Researcher: The target is an aminoglycoside 6-adenylyltransferase from the Terrabacteria group: MARRVRRPRALIEVLLDKDGIAPRLPSASDERFWVQKPTAACVDDCANEFFLSCTYVARGLLRDELLFANGVFDEIVRVELRRMLGYLAGARAGFPLNTGKRDKFLLRFLTEGERADLLATYRLDTVEAAWSALHGAMDLFERAVQETCATLAYPCPVYGAPVEGHIETLKRLGR

The starting design is a 76-residue minibinder: MKITKEQLERAIELAKEKILESLKSRGLKPSDNLRYREYVVDNQLAVFAYFVNEDGSVDLDKDEPFPGAFIYLEDL

A model of the two together, with the target as the first chain:
């Protein structure tokens, strides 16, 4: 009885490469989600976007606009936080790093404390919870960017202290 | 690292120009109640803009907070 040979997905992609189509590696689709080594400018941009967007969250919370604050948190602050944690994980384990689609493997590369701190930021269902998540995210991000920059021998952006100062101004003087 | 007063003042003006451009791009106009706060930490300047009420408090009812501007002082 002849054994039927099935074409695995990886084999099909190799055949396309040999026919003069753009080269394809067996893990090409998976590699799109891998964390590449960032430049110093990429790290700086990530930190800039993260900390500036924290001020939008704070203004929303001060206005009692929970859904606005949650929106900025989830769409910008959290994205940049997870991006920096990806950079940290790659700095520790080597680039490129497979953290998977939607960061599904990211937690495996974090310490127990970092995992707990990240997961605690997902509680946004009250103004009080969102303030706690915001401050927790800022503390975690600051630690992550400092270690990432130290490991990669990059200058470390110092955005946290000014942003904390500005948020305190908004709390004290805002109406 | 040492900067001059003139370098700091230039950095503050560049940061304010960036903030004003951001306001224009969002259809917001500066007014007499626009204020700035500057922070210098190490070799970096941060500037945040906000509006004030008549009593001097920060107006939180404006639609959008302004982005900050960060300037590396050594690049001036």
């Amino acid at each position: 009885m002849a054994r039927r040979v099935r074409r695995p997905r990886a084999l099909i992609e190799v055949l396309l490469d040999k026919d003069g189509i753009a080269p394809r590696l067996p893990s090409a689709s998976d590699e799109r989600f891998w964390v590449q080594k960032p430049t110093a400018a990429c790290v700086d941009d990530c930190a800039n976007e993260f900390f500036l967007s924290c001020t939008y969250v704070a203004r929303g919370l001060l206005r009692d606009e929970l859904l606005f604050a949650n929106g900025v948190f989830d769409e910008i602050v959290r994205v940049e936080l997870r991006r920096m944690l990806g950079y940290l994980a790659g700095a520790r384990a080597g680039f490129p790093l497979n953290t998977g689609k939607r960061d599904k493997f990211l937690l495996r590369f974090l310490t127990e404390g970092e995992r707990a701190d990240l997961l605690a930021t997902y509680r946004l269902d009250t103004v009080e919870a969102a303030w706690s998540a915001l401050h927790g995210a800022m503390d975690l991000f600051e630690r992550a960017v400092q270690e990432t920059c130290a490991t990669l021998a990059y200058p470390c952006p110092v955005y946290g202290a000014p942003v904390e100062g500005h948020i305190e101004t908004l709390k004290r003087l805002g109406r | 690292m040492k900067i001059t007063k003139e370098q700091l003042e230039r950095a503050i003006e560049l940061a304010k120009e960036k903030i004003l451009e951001s306001l224009k791009s969002r259809g917001l106009k500066p007014s007499d109640n626009l204020r700035y706060r500057e922070y210098v930490v190490d070799n970096q300047l941060a500037v945040f803009a906000y509006f004030v009420n008549e009593d001097g408090s920060v107006d939180l009812d404006k639609d959008e907070p302004f982005p900050g501007a960060f300037i590396y002082l050594e690049d001036l």

How does it sit?

Modeller: The structures and effects I describe come from prediction, not measurement, and real binding may differ. The binder lays its strands across a largely helical surface. Binder residues Tyr39, Val41, Ala46 and Phe48 gather around the target's Pro162. On one side, binder Val58 and Leu60 meet the target's C-terminal end; on the other, binder Phe70 and Tyr72 reach the helix carrying the target's Asp44, Asn48 and Leu52.

Researcher: Each design is compared with the parent, the best so far, and mutations are always in the binder. What does Pro67→Gln do?

Modeller: It is expected to reduce affinity. This loop proline has no stable contact with the target, and the mutant cannot be placed reliably. Contacts don't explain the loss, though proline's rigidity may help shape the loop.

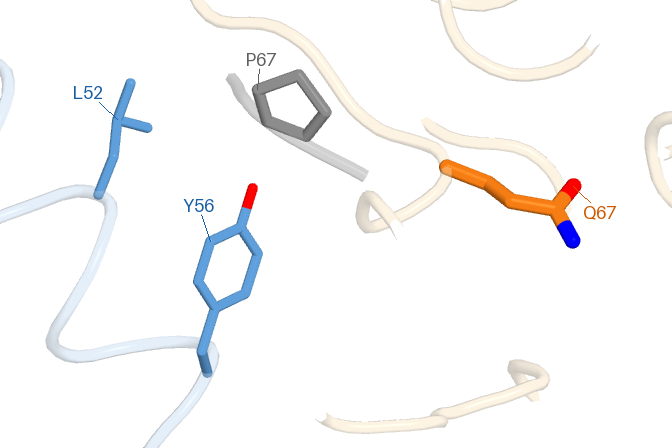
Pro67→Gln near target Leu52 and Tyr56, with the old side chain gray, the new one orange and target residues blue. Throughout, dashed lines are the polar contacts of just the one model drawn; the text follows the consensus of the predictions, so the two can differ.

Researcher: And Lys62→Trp, in a loop?

Modeller: Affinity is expected to stay about the same. The lysine only grazes the target's Arg59 and Arg63, while the tryptophan hydrogen-bonds to Arg59 through its backbone. The binder shifts, bringing its Phe48 against target Leu52 and its Asp63 backbone into a hydrogen bond with target Tyr56. These bring no clear benefit, so the parent stays.

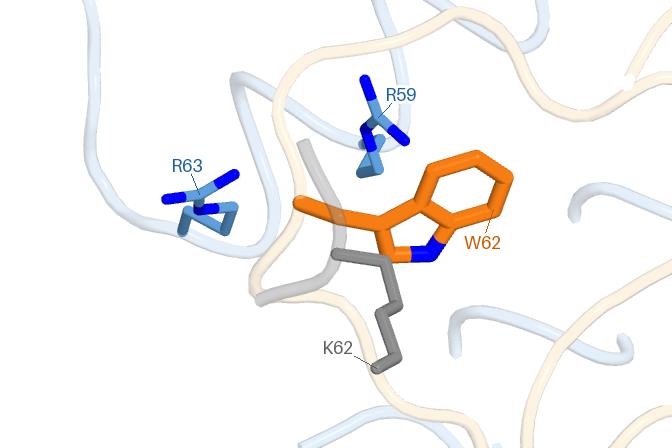
Lys62→Trp with target Arg59 and Arg63.

Researcher: What about Leu60→Arg?

Modeller: That is expected to reduce affinity sharply. This loop leucine nestles among the target's Leu62, Arg63, Gly174 and Arg175, and its backbone hydrogen-bonds to both arginines. The mutant has no dependable placement. A positive charge is probably unwelcome in a niche formed partly by arginines.

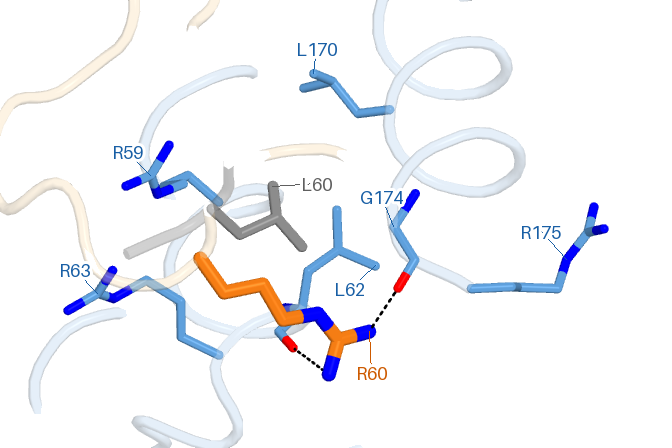
Leu60→Arg with target Leu62, Arg63, Gly174 and Arg175.

Researcher: Then the opposite charge, Leu60→Asp?

Modeller: It too is expected to reduce affinity greatly, and the binding mode is again uncertain. Since both charges fare badly, I infer that the niche needs leucine's nonpolar bulk, despite the arginines around it.

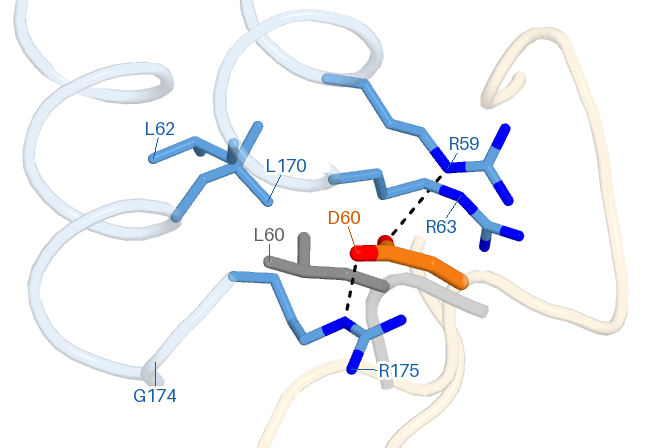
Leu60→Asp with target Leu62, Arg63, Gly174 and Arg175.

Researcher: How does Gln44→Glu fare, on the second strand?

Modeller: It is expected to reduce affinity. The glutamine hydrogen-bonds to the backbone of target Val158 and rests against target Tyr159. Glutamate has a similar shape but cannot donate a hydrogen bond, which may be why no clear arrangement emerges.

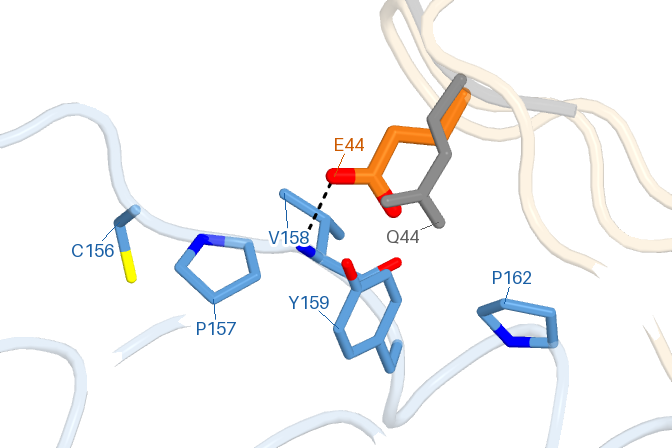
Gln44→Glu with target Val158 and Tyr159.

Researcher: What if Tyr39→Leu and Val58→Tyr come together?

Modeller: The pair is expected to reduce affinity substantially, leaving the binder's position in doubt. Tyr39, on the first strand, covers the target's Pro162, Gly165 and His166 and hydrogen-bonds to the His166 backbone. Val58, on the third, touches target Leu173 and pairs its backbone with that residue and Arg175. Leucine lacks the hydroxyl, and tyrosine may crowd the valine's site, but I can't separate the effects.

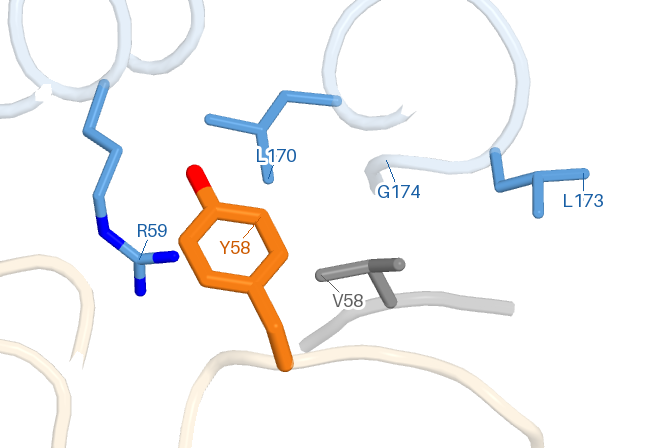
Val58→Tyr with target Leu170, Leu173 and Gly174.

Researcher: What happens with Gln44→Arg?

Modeller: A large reduction in affinity is expected, with no trustworthy model of the complex. Arginine can donate hydrogen bonds, but it is longer and charged. Taken with the glutamate result, this suggests that the spot beside the target's Val158 backbone suits a neutral amide of glutamine's reach.

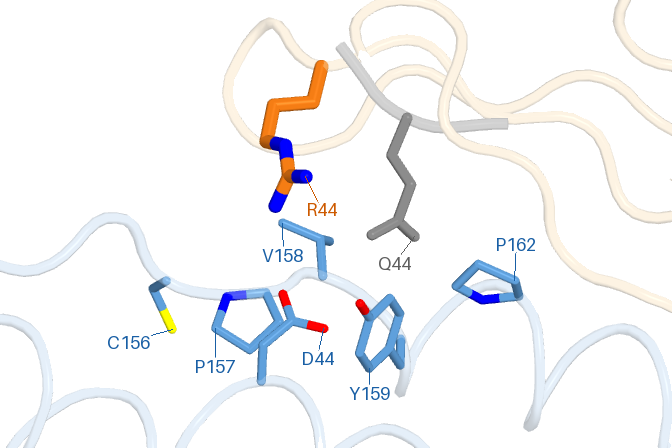
Gln44→Arg with target Pro157, Val158 and Tyr159.

Researcher: And Arg37→Leu, on the first strand?

Modeller: It is expected to reduce affinity. The arginine lies against target Thr169, close to the like charge of target Arg172. Leucine would remove that repulsion, yet the mutant has no well-defined position. Perhaps a long side chain with a polar tip matters more here.

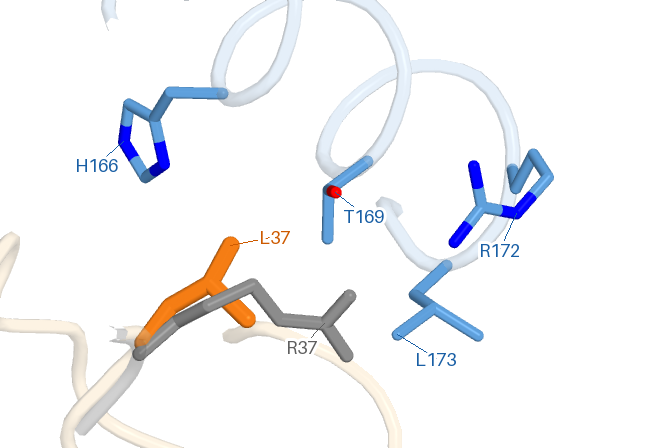
Arg37→Leu with target Thr169 and Arg172.

Researcher: What about Ala46→Asn with Phe48→Ile, both on the second strand?

Modeller: Together they are expected to reduce affinity markedly. In the parent, Ala46 sits against target Pro162, while Phe48 spans the target's Pro162, Val163 and His166. The mutant's contacts are too uncertain to read. A larger polar group at a snug site could be responsible, as could the missing ring.

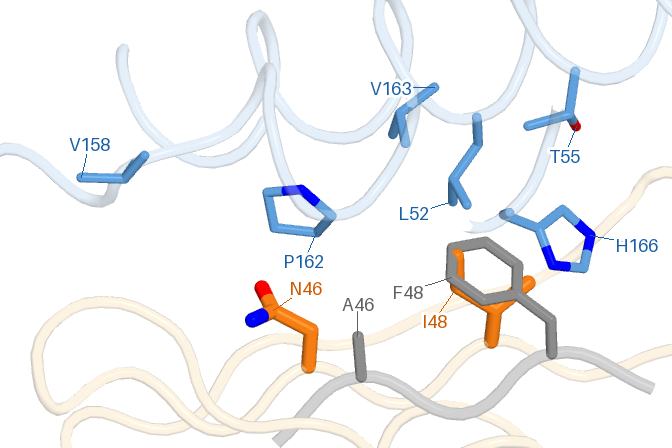
Ala46→Asn and Phe48→Ile with target Pro162, Val163 and His166.

Researcher: And Tyr39→Ser with Phe70→Ile?

Modeller: This design is expected to reduce affinity a great deal, and it finds no convincing fit. Phe70, on the fourth strand, normally lies against the target's Asn48, Leu52 and Tyr159, while Tyr39 covers the helix around target Gly165. Both replacements are smaller and probably leave gaps, though neither can be singled out.

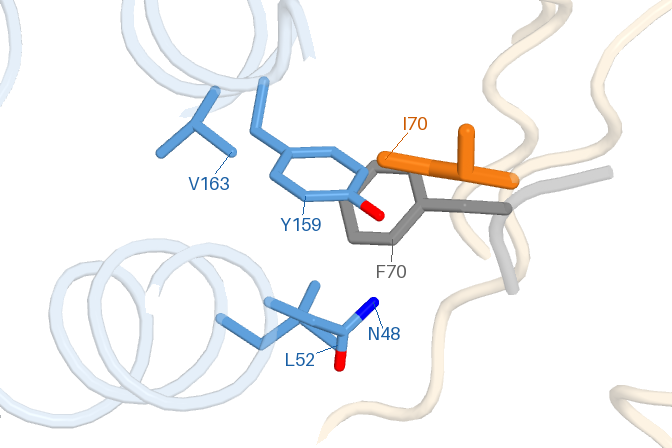
Phe70→Ile with target Asn48, Leu52 and Tyr159.

Researcher: What does Phe48→Val do alone?

Modeller: It is expected to reduce affinity, and the binder's placement becomes unreliable. Valine is still hydrophobic, but probably too short to bridge the target's Pro162, Val163 and His166 as the ring does.

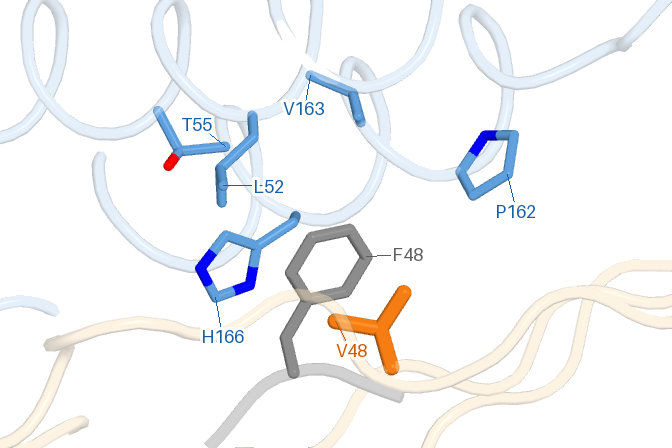
Phe48→Val with target Pro162, Val163 and His166.

Researcher: How about Asp59→Ala with Gly68→Arg?

Modeller: The combination is expected to reduce affinity. Asp59, on the third strand, hydrogen-bonds through its backbone to target Arg59; Gly68, on the fourth, just brushes target Leu52. The mutant's arrangement is unresolved. It may suffer from added positive charge near an arginine-rich surface, or from bulk where glycine had none.

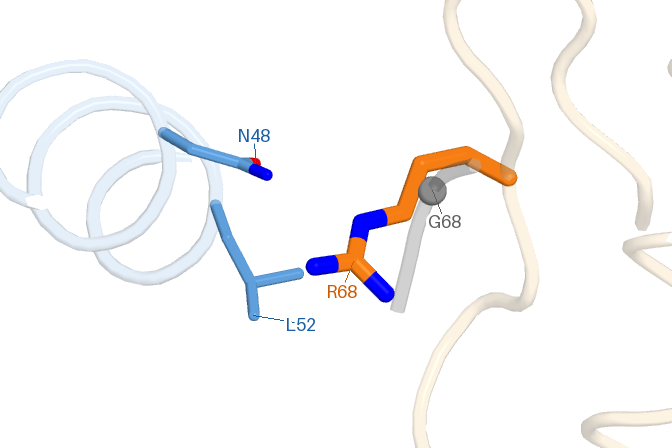
Gly68→Arg with target Asn48 and Leu52.

Researcher: And Tyr72→Trp, on the fourth strand?

Modeller: It is expected to enhance affinity greatly. The tyrosine touches and hydrogen-bonds to target Asp44. Tryptophan keeps both interactions, adds a hydrogen bond to target Tyr159, and spreads over the target's Pro155, Cys156 and Pro157. Binder Gln44 trades its contact with Tyr159 for one with Pro157 and a hydrogen bond to the Cys156 backbone, while binder Phe66 meets target Arg59. The larger ring seems to cover a nonpolar patch that tyrosine leaves open. This becomes the parent.

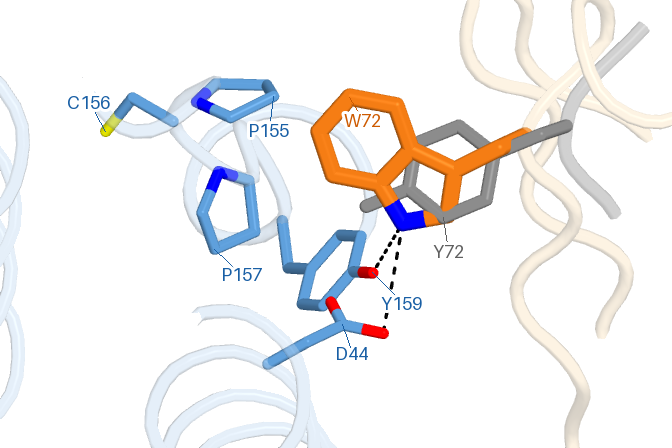
Tyr72→Trp with target Asp44, Pro155, Cys156, Pro157 and Tyr159.

Researcher: From there, what about Gly68→Leu with Phe70→Thr?

Modeller: They are expected to reduce affinity severely. Leu68 reaches the target's Leu52 and Tyr159, and Thr70 touches and hydrogen-bonds to Tyr159, but the ring's contacts with Asn48 and Leu52 disappear. Binder Trp72 loses its hydrogen bond to target Asp44, and binder Gln44 loses its bond to target Cys156. The new contacts apparently cannot make up for that disruption, whichever mutation causes it.

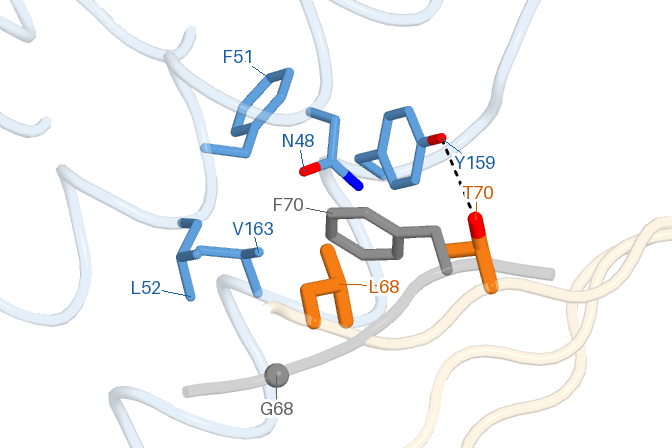
Gly68→Leu and Phe70→Thr with target Asn48, Leu52 and Tyr159.

Researcher: What about Leu60→Ile?

Modeller: This is expected to reduce affinity steeply. Isoleucine still touches the target's Leu62 and Arg63, and the loop gains backbone hydrogen bonds to those nearby arginines, Arg59 and Arg63. But it lets go of target Gly174 and Arg175, and binder Asp55, Ser57 and Val58 lose their salt bridge, contact and backbone pairing with Arg175, respectively. With the charged variants, this suggests that both leucine's nonpolar character and its shape matter: isoleucine branches closer to the backbone.

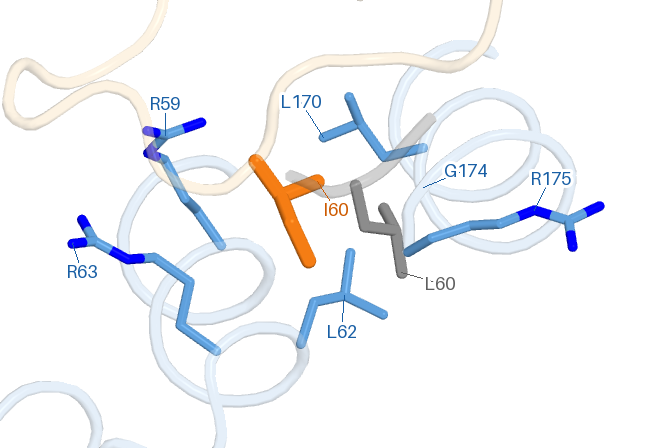
Leu60→Ile with target Leu62, Arg63, Gly174 and Arg175.

Researcher: And Lys62→Ala?

Modeller: It is expected to enhance affinity. In this parent the lysine has no lasting target contact. Now the backbones of binder Ala62 and Glu64 hydrogen-bond to target Arg59, although binder Leu60 loses its side-chain contact with target Arg63. Removing a positive charge may let the loop settle. Tryptophan also removed it, without benefit in the earlier parent, so small size may count too. Ala62 joins Trp72 in the parent.

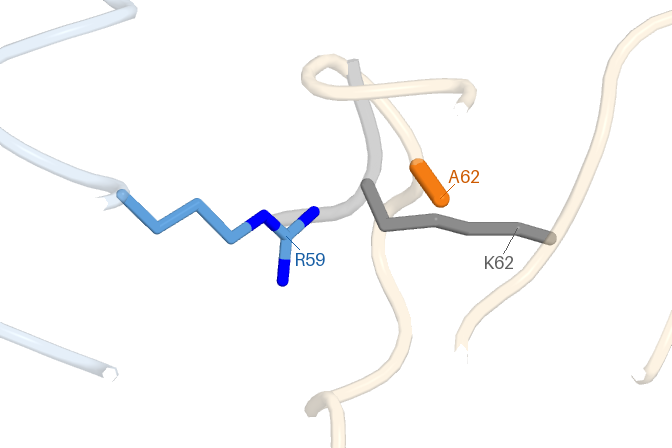
Lys62→Ala with target Arg59.

Researcher: What does Tyr39→Met do?

Modeller: It is expected to reduce affinity considerably. Here the tyrosine lies over the target's Pro162 and Gly165 and hydrogen-bonds to the backbone at Gly165 and His166. Methionine keeps only the Pro162 contact. Binder Arg37 picks up a hydrogen bond to Gly165, but binder Asp61 loses its salt bridge with target Arg63. The flat ring and hydroxyl both seem useful, consistent with the paired designs containing leucine or serine here.

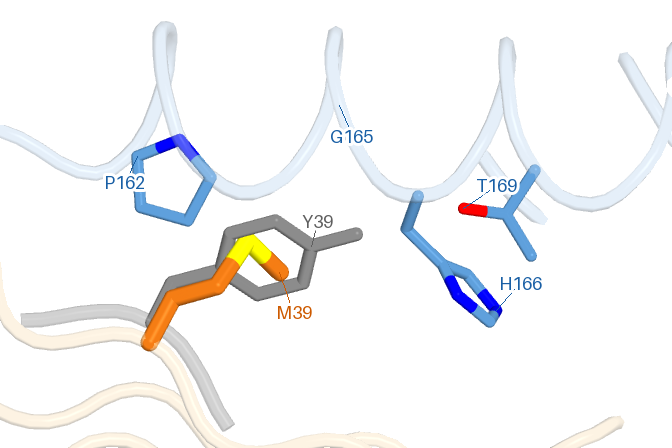
Tyr39→Met with target Pro162, Gly165 and His166.

Researcher: And Asn33→Arg with Asp42→Glu, both in loops?

Modeller: The pair is expected to enhance affinity, and both are kept. Neither original residue makes steady contact, nor does Arg33, and Glu42 only skims target Val158. Binder Phe70 gains contact with target Phe51, while binder Phe48 loses target Leu52. These small shifts don't clearly explain the gain, and I can't credit either mutation alone.

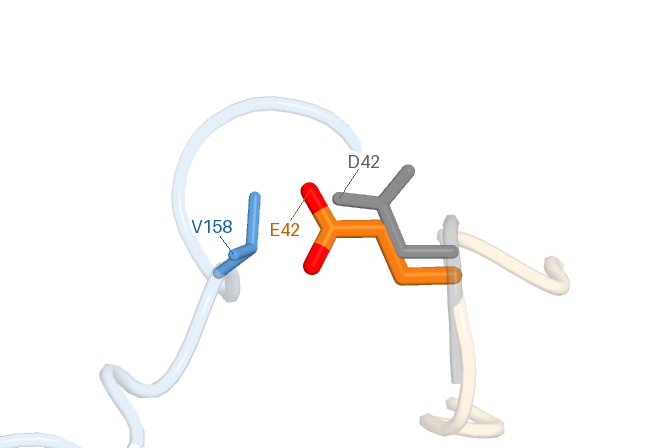
Asp42→Glu with target Val158.

Researcher: Which design is best overall?

Modeller: That one, carrying Asn33→Arg, Asp42→Glu, Lys62→Ala and Tyr72→Trp. It is expected to enhance affinity greatly over the start, and its interface is predicted with confidence. Its sequence is: MKITKEQLERAIELAKEKILESLKSRGLKPSDRLRYREYVVENQLAVFAYFVNEDGSVDLDADEPFPGAFIWLEDL

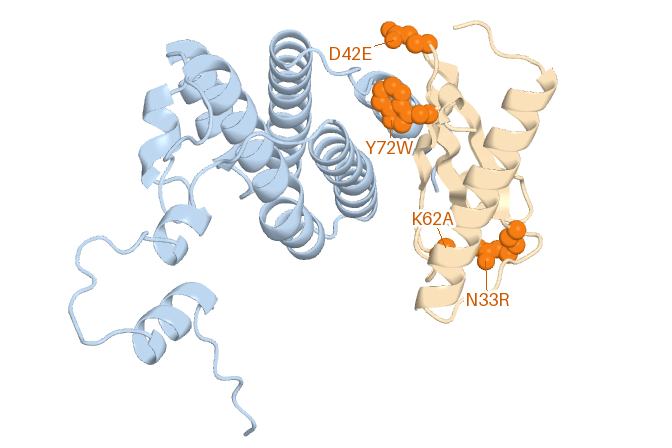
The final complex, with the target pale blue, the binder pale orange and side chains that differ from the start as orange spheres.

Researcher: So what does this target want from a binder?

Modeller: The predictions favor broad aromatic coverage with well-placed hydrogen bonds. Binder Tyr39 and Phe48 cover the helix around target Pro162, supported by the smaller Val41 and Ala46. Tryptophan at binder position 72 links target Asp44 to the Pro155–Pro157 loop, and neutral Gln44 bonds to that loop's backbone. Binder Phe70 covers the target's Leu52 and Tyr159, though it was only changed in pairs.

At the other end, the predictions favor leucine specifically at binder position 60, backbone pairing with target Arg175, and a small uncharged residue at binder position 62, beside target Arg59. They also favor keeping binder Arg37 and Pro67. They argue against shrinking the aromatic side chains, charging binder position 44 or 60, and assuming that a similar residue, even isoleucine for leucine, will fit the same space.